# Nanobody variants against a Pseudomonadota response regulator

The target was a response regulator from Pseudomonadota.

Target sequence: MAVKVMIVDDSFMMRMLIADVVKADPDLSVVGDADNGKTAMDRVAGFAPDVVLLDIEMPVMDGLETLKRLKLASRAKVIIVSSVAQVGSPQAMEARRLGAFDVIAKPSGAMSLDLKEKRGSEIVRAVRKAAGLPA

Starting nanobody, numbered sequentially along the chain: EVQLVESGGGLVKPGGSLRLSCAASGFAVSTNALLWFRQAPGKEREFVSAISGDGWTYYADSVKGRFTISRDNAKNSLYLQMNSLRAEDTAVYYCVTEDTTRLGAEQYWGQGTLVTVSS

Structure prediction before any mutation:
């Protein structure tokens, strides 16, 4: 039974890259996505994810507001994956305060290689931990 | 100002080939994700292909093995080589870029170029 992952990021390219990384693990599956926080809130019950990978910088409803609402509306663990979530940043601190399971910085610039080589394994490890699987 | 201008569309018989071009201005193609989408009459827009800033390519299952995305940084242009064309490939093809340097990813769309695959 695969862990159900939902991806929320306003970049179509980033959703494809993250999905690629998640799908490479046979214990994980991508059950849906959304391109902003409002759409994510509209869809989360239907996708019933175990883990949500959530960007911060999105139009309509940003990721910190979405995180806050998800913690009230869903049992899913939320992992922040965002370019503004560098270690020590106000956004990373606020995400942790709001109850994010983990906070992972997205690569800037060399998106696909850095994501697959450095951040991809970090994302998969965090998802596995959130779901109670061996990391 | 970001602008994308597609060209190369036309009428082609099934099994034929076309090469679409997209001339970009207002940004360097090497710094952005570049994508092709298409929209057939009466259908929603669908993803066709993408190339990341560092050169990774992605394809929809329906076109994999038949279409090849590429870019030319010196000409600031994106291309889509379409081989073994089928009637179901008939659509308006759009060149798209995502600007991820701003708050929220902004998509910029070209005007589209029509590809008709017909006997």
């Amino acid at each position: 039974m695969a862990v159900k992952v939902m991806i929320v990021d306003d970049s179509f390219m980033m959703r494809m890259l993250i999905a690629d990384v998640v799908k490479a693990d046979p214990d994980l599956s991508v059950v849906g996505d959304a391109d902003n926080g409002k759409t994510a809130m509209d869809r989360v019950a239907g996708f019933a994810p175990d883990v949500v990978l959530l960007d911060i910088e999105m139009p309509v409803m940003d990721g910190l507001e979405t995180l806050k609402r998800l913690k009230l509306a869903s049992r899913a663990k939320v992992i922040i994956v965002s370019s503004v979530a560098q270690v020590g940043s106000p956004q990373a601190m606020e995400a942790r305060r709001l109850g994010a399971f983990d906070v992972i910085a997205k690569p800037s610039g060399a998106m696909s290689l850095d994501l697959k080589e450095k951040r991809g394994s970090e994302i998969v490890r965090a998802v596995r931990k959130a779901a109670g699987l061996p990391a | 100002e970001v602008q994308l201008v597609e060209s190369g569309g036309g009428l082609v018989k099934p099994g034929g080939s076309l090469r679409l071009s997209c001339a970009a201005s207002g940004f360097a193609v090497s710094t952005n994700a570049l994508l092709w989408f298409r929209q057939a009459p009466g259908k929603e827009r669908e993803f066709v292909s993408a190339i990341s800033g560092d050169g990774w390519t992605y394809y929809a299952d329906s076109v994999k093995g038949r279409f090849t995305i590429s870019r030319d940084n010196a000409k600031n242009s994106l291309y889509l080589q379409m081989n073994s064309l089928r009637a179901e490939d008939t659509a308006v093809y759009y060149c798209v870029t995502e600007d991820t340097t701003r708050l929220g990813a902004e998509q910029y769309w070209g005007q589209g170029t029509l590809v008709t695959v017909s006997s």

All structures and binding outcomes described here were computed rather than measured.

## D54N

Modeling suggested that the binder retained about the same affinity upon D54N. In CDR2, D54 had hydrogen-bonded to target S112 and to the backbone of S112 and L113. The neutral amide bonded to target D114 instead, while binder A33 gained contact with target L113, possibly offsetting the loss. The starting design was kept.

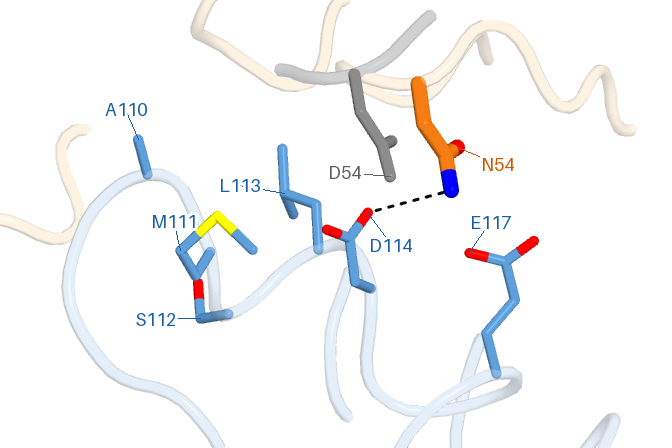
D54N near target S112, L113 and D114, with the old side chain gray, the new one orange and target residues blue. Here and below, any dashes link polar atoms that lie close in one sampled model; only those that persist from model to model count as bonds in the text.

## G104Y

Predicted affinity improved after G104Y. This CDR3 glycine had only grazed target D10, E57 and P59, whereas tyrosine lay against the loop formed by E57, M58 and P59. The ring probably covered surface that glycine, lacking a side chain, had left exposed. This became the best design so far.

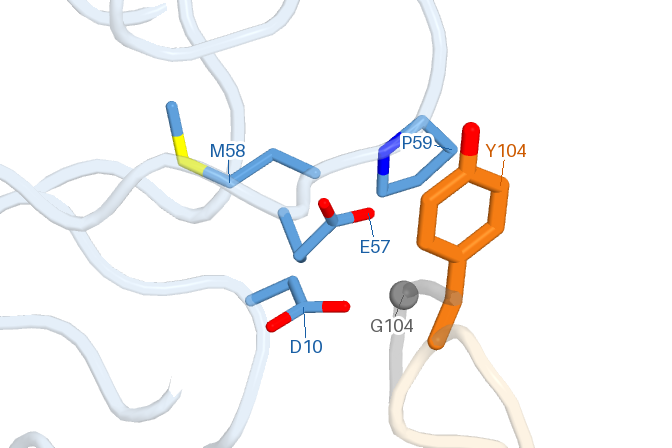
G104Y beside target D10, E57, M58 and P59.

## A33V

Added to the G104Y design, A33V was predicted to destabilize binding. In CDR1, A33 had rested against target M13, and valine reached both M13 and L113. The extra contact did not help, perhaps because a branched side chain crowded the methionine. Alanine was retained.

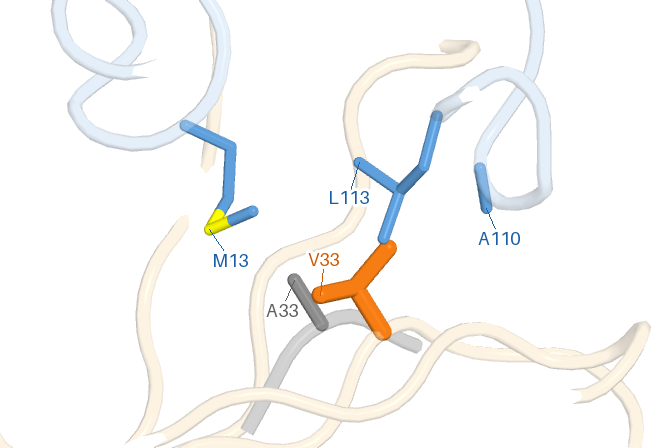
A33V with target M13, A110 and L113.

## D54Y

In silico, D54Y lowered affinity relative to the G104Y design. The aspartate's hydrogen bonds to target S112 gave way to packing against target D114. Because asparagine had given up those bonds without penalty, the bulk of the ring was the likelier problem. The mutation was dropped.

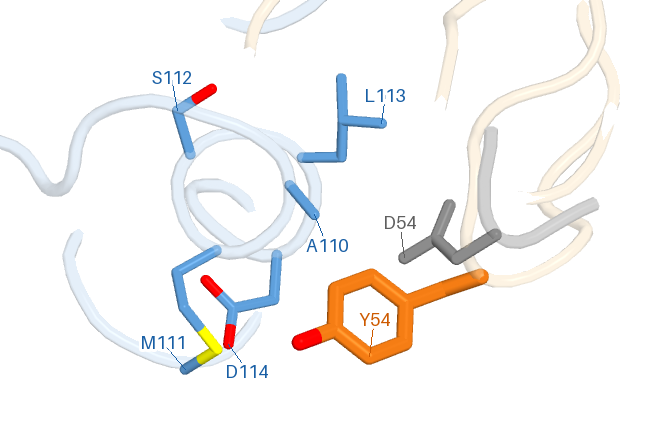
D54Y alongside target S112, L113 and D114.

## A50Y

Modeling suggested that the G104Y design lost much of its affinity upon A50Y. The CDR2 alanine had touched target M13 alone, while tyrosine extended along the helix to M16 and L17 as well. A large ring in space suited to a methyl group may have kept the surrounding interface from seating closely. A50 was kept.

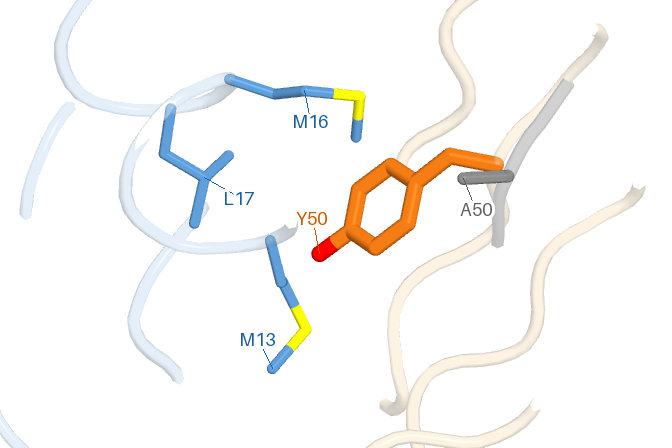
A50Y facing target M13, M16 and L17.

## G53S and E98H

Predicted affinity after G53S and E98H fell far below that of the best design so far, and neither was kept. In CDR2, G53 had only brushed target A110. In CDR3, E98 had hydrogen-bonded to target S11 and the backbone of F12 and M13 at the start of a helix, where exposed amide groups favor a carboxylate. Losing this arrangement was a plausible cause, but the variant could not be placed reliably on the target, and this design did not separate the mutations.

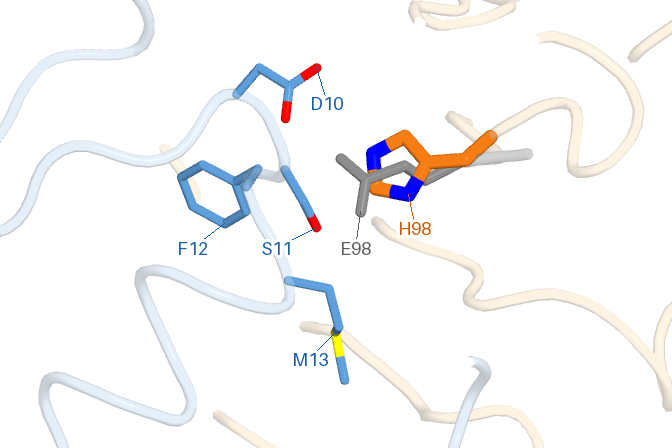
E98H laid onto the earlier design's pose, near target S11, F12 and M13.

## D54N and E98I

The combination of D54N and E98I was predicted to be strongly destabilizing for binding, and it was discarded. No dependable bound structure emerged. D54N alone had been neutral in the starting design, which pointed toward E98I, whose hydrocarbon side chain could not accept the glutamate's hydrogen bonds.

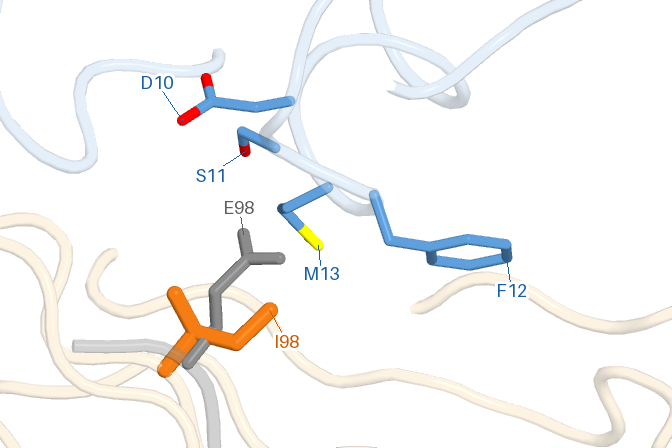
E98I superimposed on the earlier design's pose, with target S11, F12 and M13.

## E98Y

In silico, E98Y sharply lowered affinity relative to the G104Y design. The binding geometry was uncertain, leaving the new contacts unknown. Tyrosine can form hydrogen bonds, but its bulky, uncharged ring presumably could not replace a carboxylate at the end of the target helix. E98 was retained.

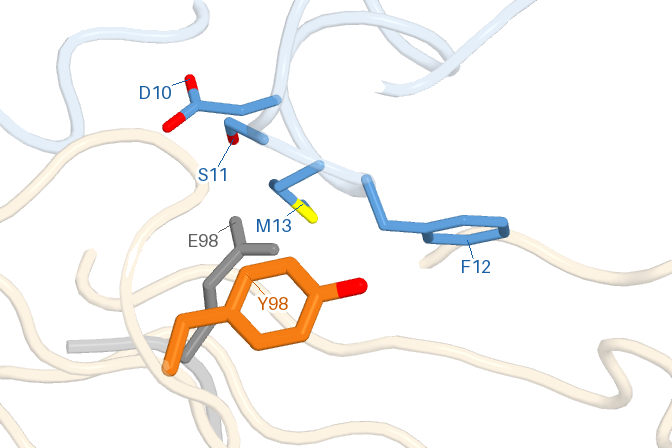
E98Y overlaid on the earlier design's pose, beside target S11, F12 and M13.

## W56N and A105K

Modeling suggested a large loss of affinity upon W56N and A105K, and neither was carried forward. In CDR2, W56 had contacted target S112. In CDR3, A105 had sat against target D10 and S11, with its backbone hydrogen-bonded to D10. The variant had no trustworthy bound model. Removing the indole, crowding the alanine site or both could have been responsible, despite the acidic target residues near the new lysine.

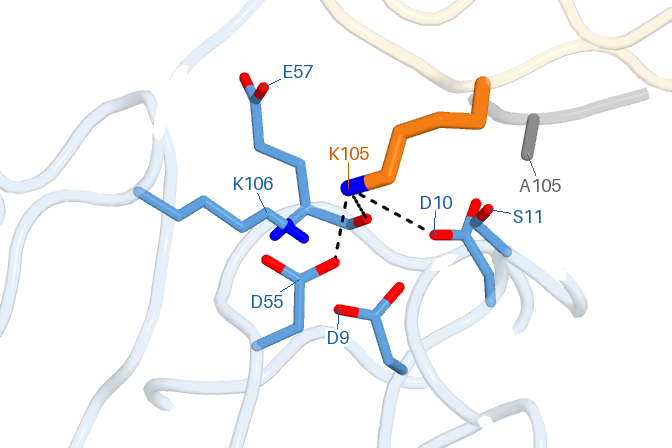
A105K among target D9, D10, S11, D55 and E57.

## E98H

Predicted affinity after E98H alone was greatly reduced, so the G104Y design remained the best so far. The binder again lacked a reliable orientation. Histidine was therefore enough to cause a large loss without G53S, probably because it could not reproduce the glutamate's bonds to target S11, F12 and M13.

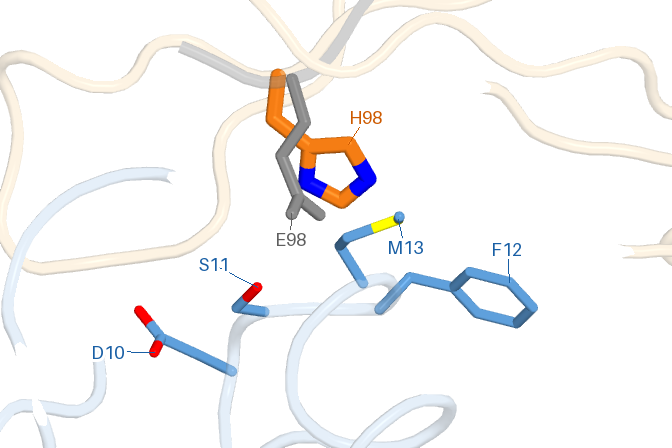
E98H placed on the earlier design's pose, with target D10, S11, F12 and M13.

## E98L and Y104M

Together, E98L and Y104M were computed to be severely destabilizing for binding, and both were dropped. They removed the carboxylate and the ring that had covered target E57, M58 and P59, and the complex could not be modeled with confidence. The other substitutions at binder position 98 made leucine the likely cause, but the effect of methionine remained unresolved.

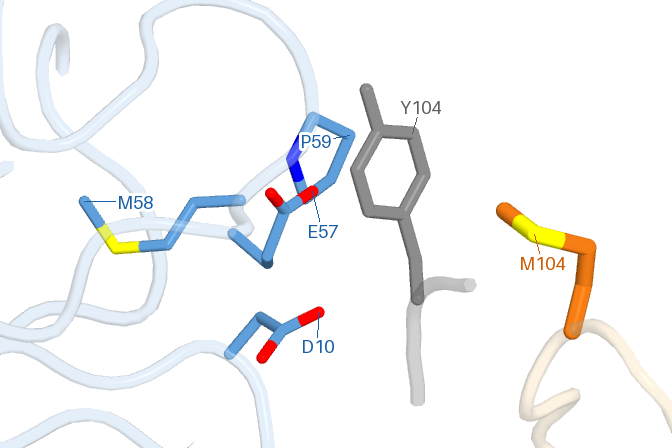
Y104M laid onto the earlier design's pose, near target E57, M58 and P59.

## Y58E and E98I

In silico, Y58E with E98I lowered affinity drastically, and the G104Y design was kept. In CDR2, Y58 had lain along target M13, M16 and L17. Glutamate removed that aromatic surface and might have repelled target D20, although losing binder E98 could have sufficed. No reliable complex was available to distinguish these explanations.

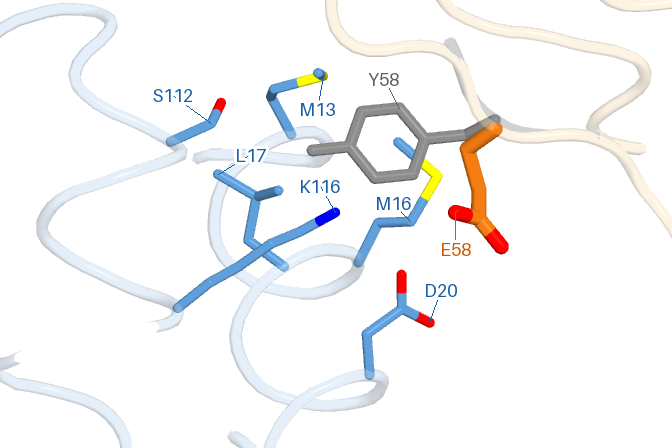
Y58E superimposed on the earlier design's pose, with target M13, M16, L17 and D20.

## Y58K

Modeling suggested that the binder gained affinity upon Y58K. Lysine gave up the tyrosine's contacts with target M13 and L17, kept M16 and formed a salt bridge with D20. Binder W56 took up contact with target M13 and L17. Elsewhere, binder Q107 gained a hydrogen bond to the target D10 backbone, and binder F47 lost contact with target F12. The charge pair probably drove the gain, with tryptophan covering the vacated hydrophobic surface. Y58K joined G104Y in the best design so far.

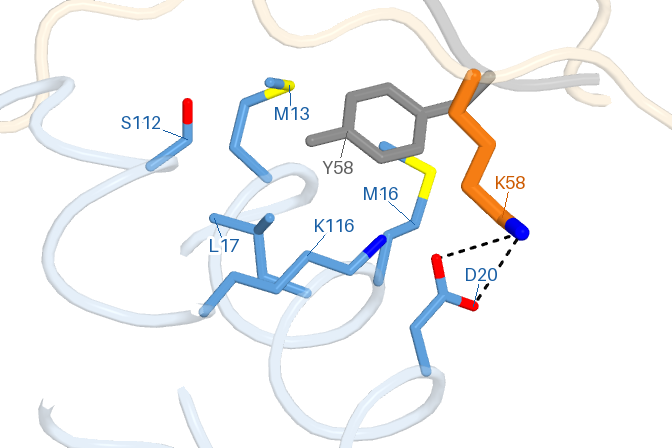
Y58K beside target M13, M16, L17 and D20.

## Q107R

Predicted affinity after Q107R was essentially unchanged from the G104Y/Y58K design. At the end of CDR3, arginine preserved the hydrogen bond to the target D10 backbone but not the contact with F12. Binder F47 regained target F12, while binder W109 lost it and binder W56 lost target S112. These shifts may have balanced out, and the mutation was not adopted.

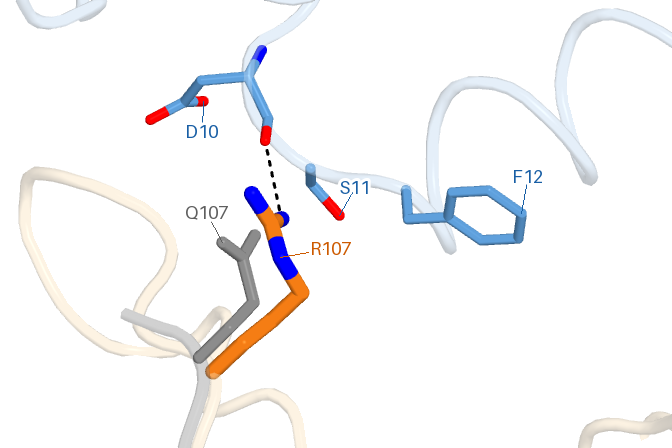
Q107R near target D10, S11 and F12.

## T57I and Q107L

T57I combined with Q107L was predicted to stabilize binding relative to the G104Y/Y58K design. CDR2 position 57 had no persistent target contact before or after, and leucine gave up the glutamine's contacts with target D10 and F12. Binder F47, W56 and E98 gained packing against target F12, L113 and M13, respectively. Binder D54 lost a hydrogen bond to target S112, and binder W109 lost contact with target F12. The contacts did not clearly explain the gain, and neither mutation could be credited alone. Both were carried forward.

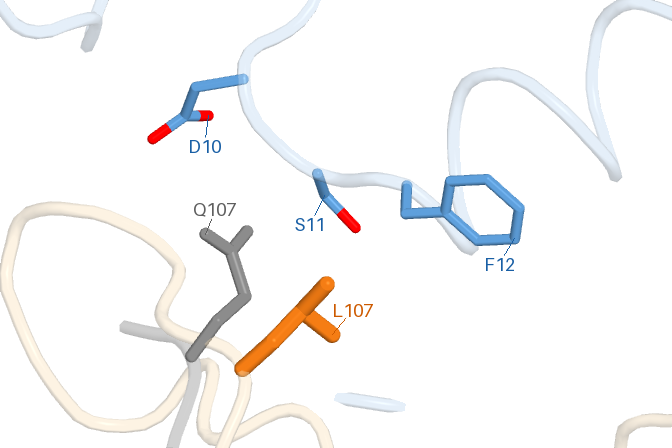
Q107L with target D10, S11 and F12.

## T100S

In silico, T100S left affinity about level with the best design so far. The CDR3 threonine had made only glancing contact with target S11, G109 and A110, and serine still skimmed the latter two. The lost methyl group apparently contributed little. T100 was kept.

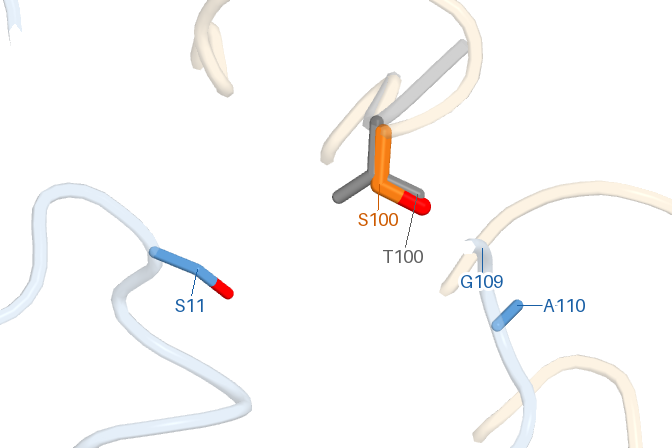
T100S near target S11, G109 and A110.

## G104Y, Y58K, T57I and Q107L combined

The best design overall carried these four mutations. It had a confidently modeled interface and was predicted to bind far better than the start.

Final sequence: EVQLVESGGGLVKPGGSLRLSCAASGFAVSTNALLWFRQAPGKEREFVSAISGDGWIKYADSVKGRFTISRDNAKNSLYLQMNSLRAEDTAVYYCVTEDTTRLYAELYWGQGTLVTVSS

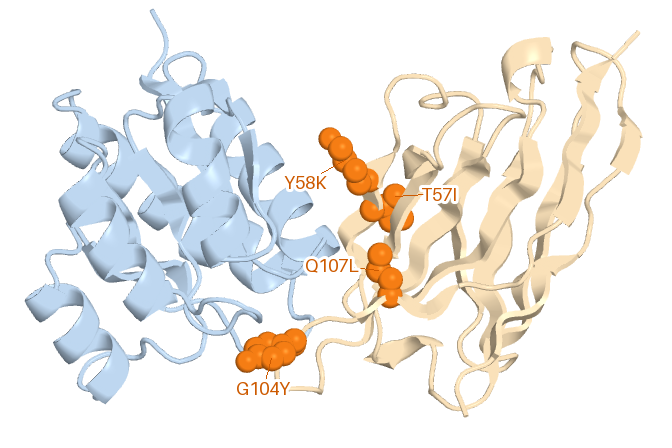
The final complex, with the target pale blue, the binder pale orange and the side chains that differ from the start as orange spheres.

The predictions favored, above all, glutamate at binder position 98, hydrogen-bonded to target S11 and the F12 and M13 backbone. Around it, binder L35, F37, F47 and W56 formed a hydrophobic surface for target F12, M13, M16 and L17, with small alanines preferred at positions 33 and 50. The predictions also favored lysine at binder position 58 opposite target D20, and tyrosine at 104 against the target E57–P59 loop. A compact polar residue suited binder position 54, and positions 100 and 107 tolerated the changes tried. The changes to avoid were replacing binder E98, adding bulk at 33, 50 or 54, and combining W56N with A105K.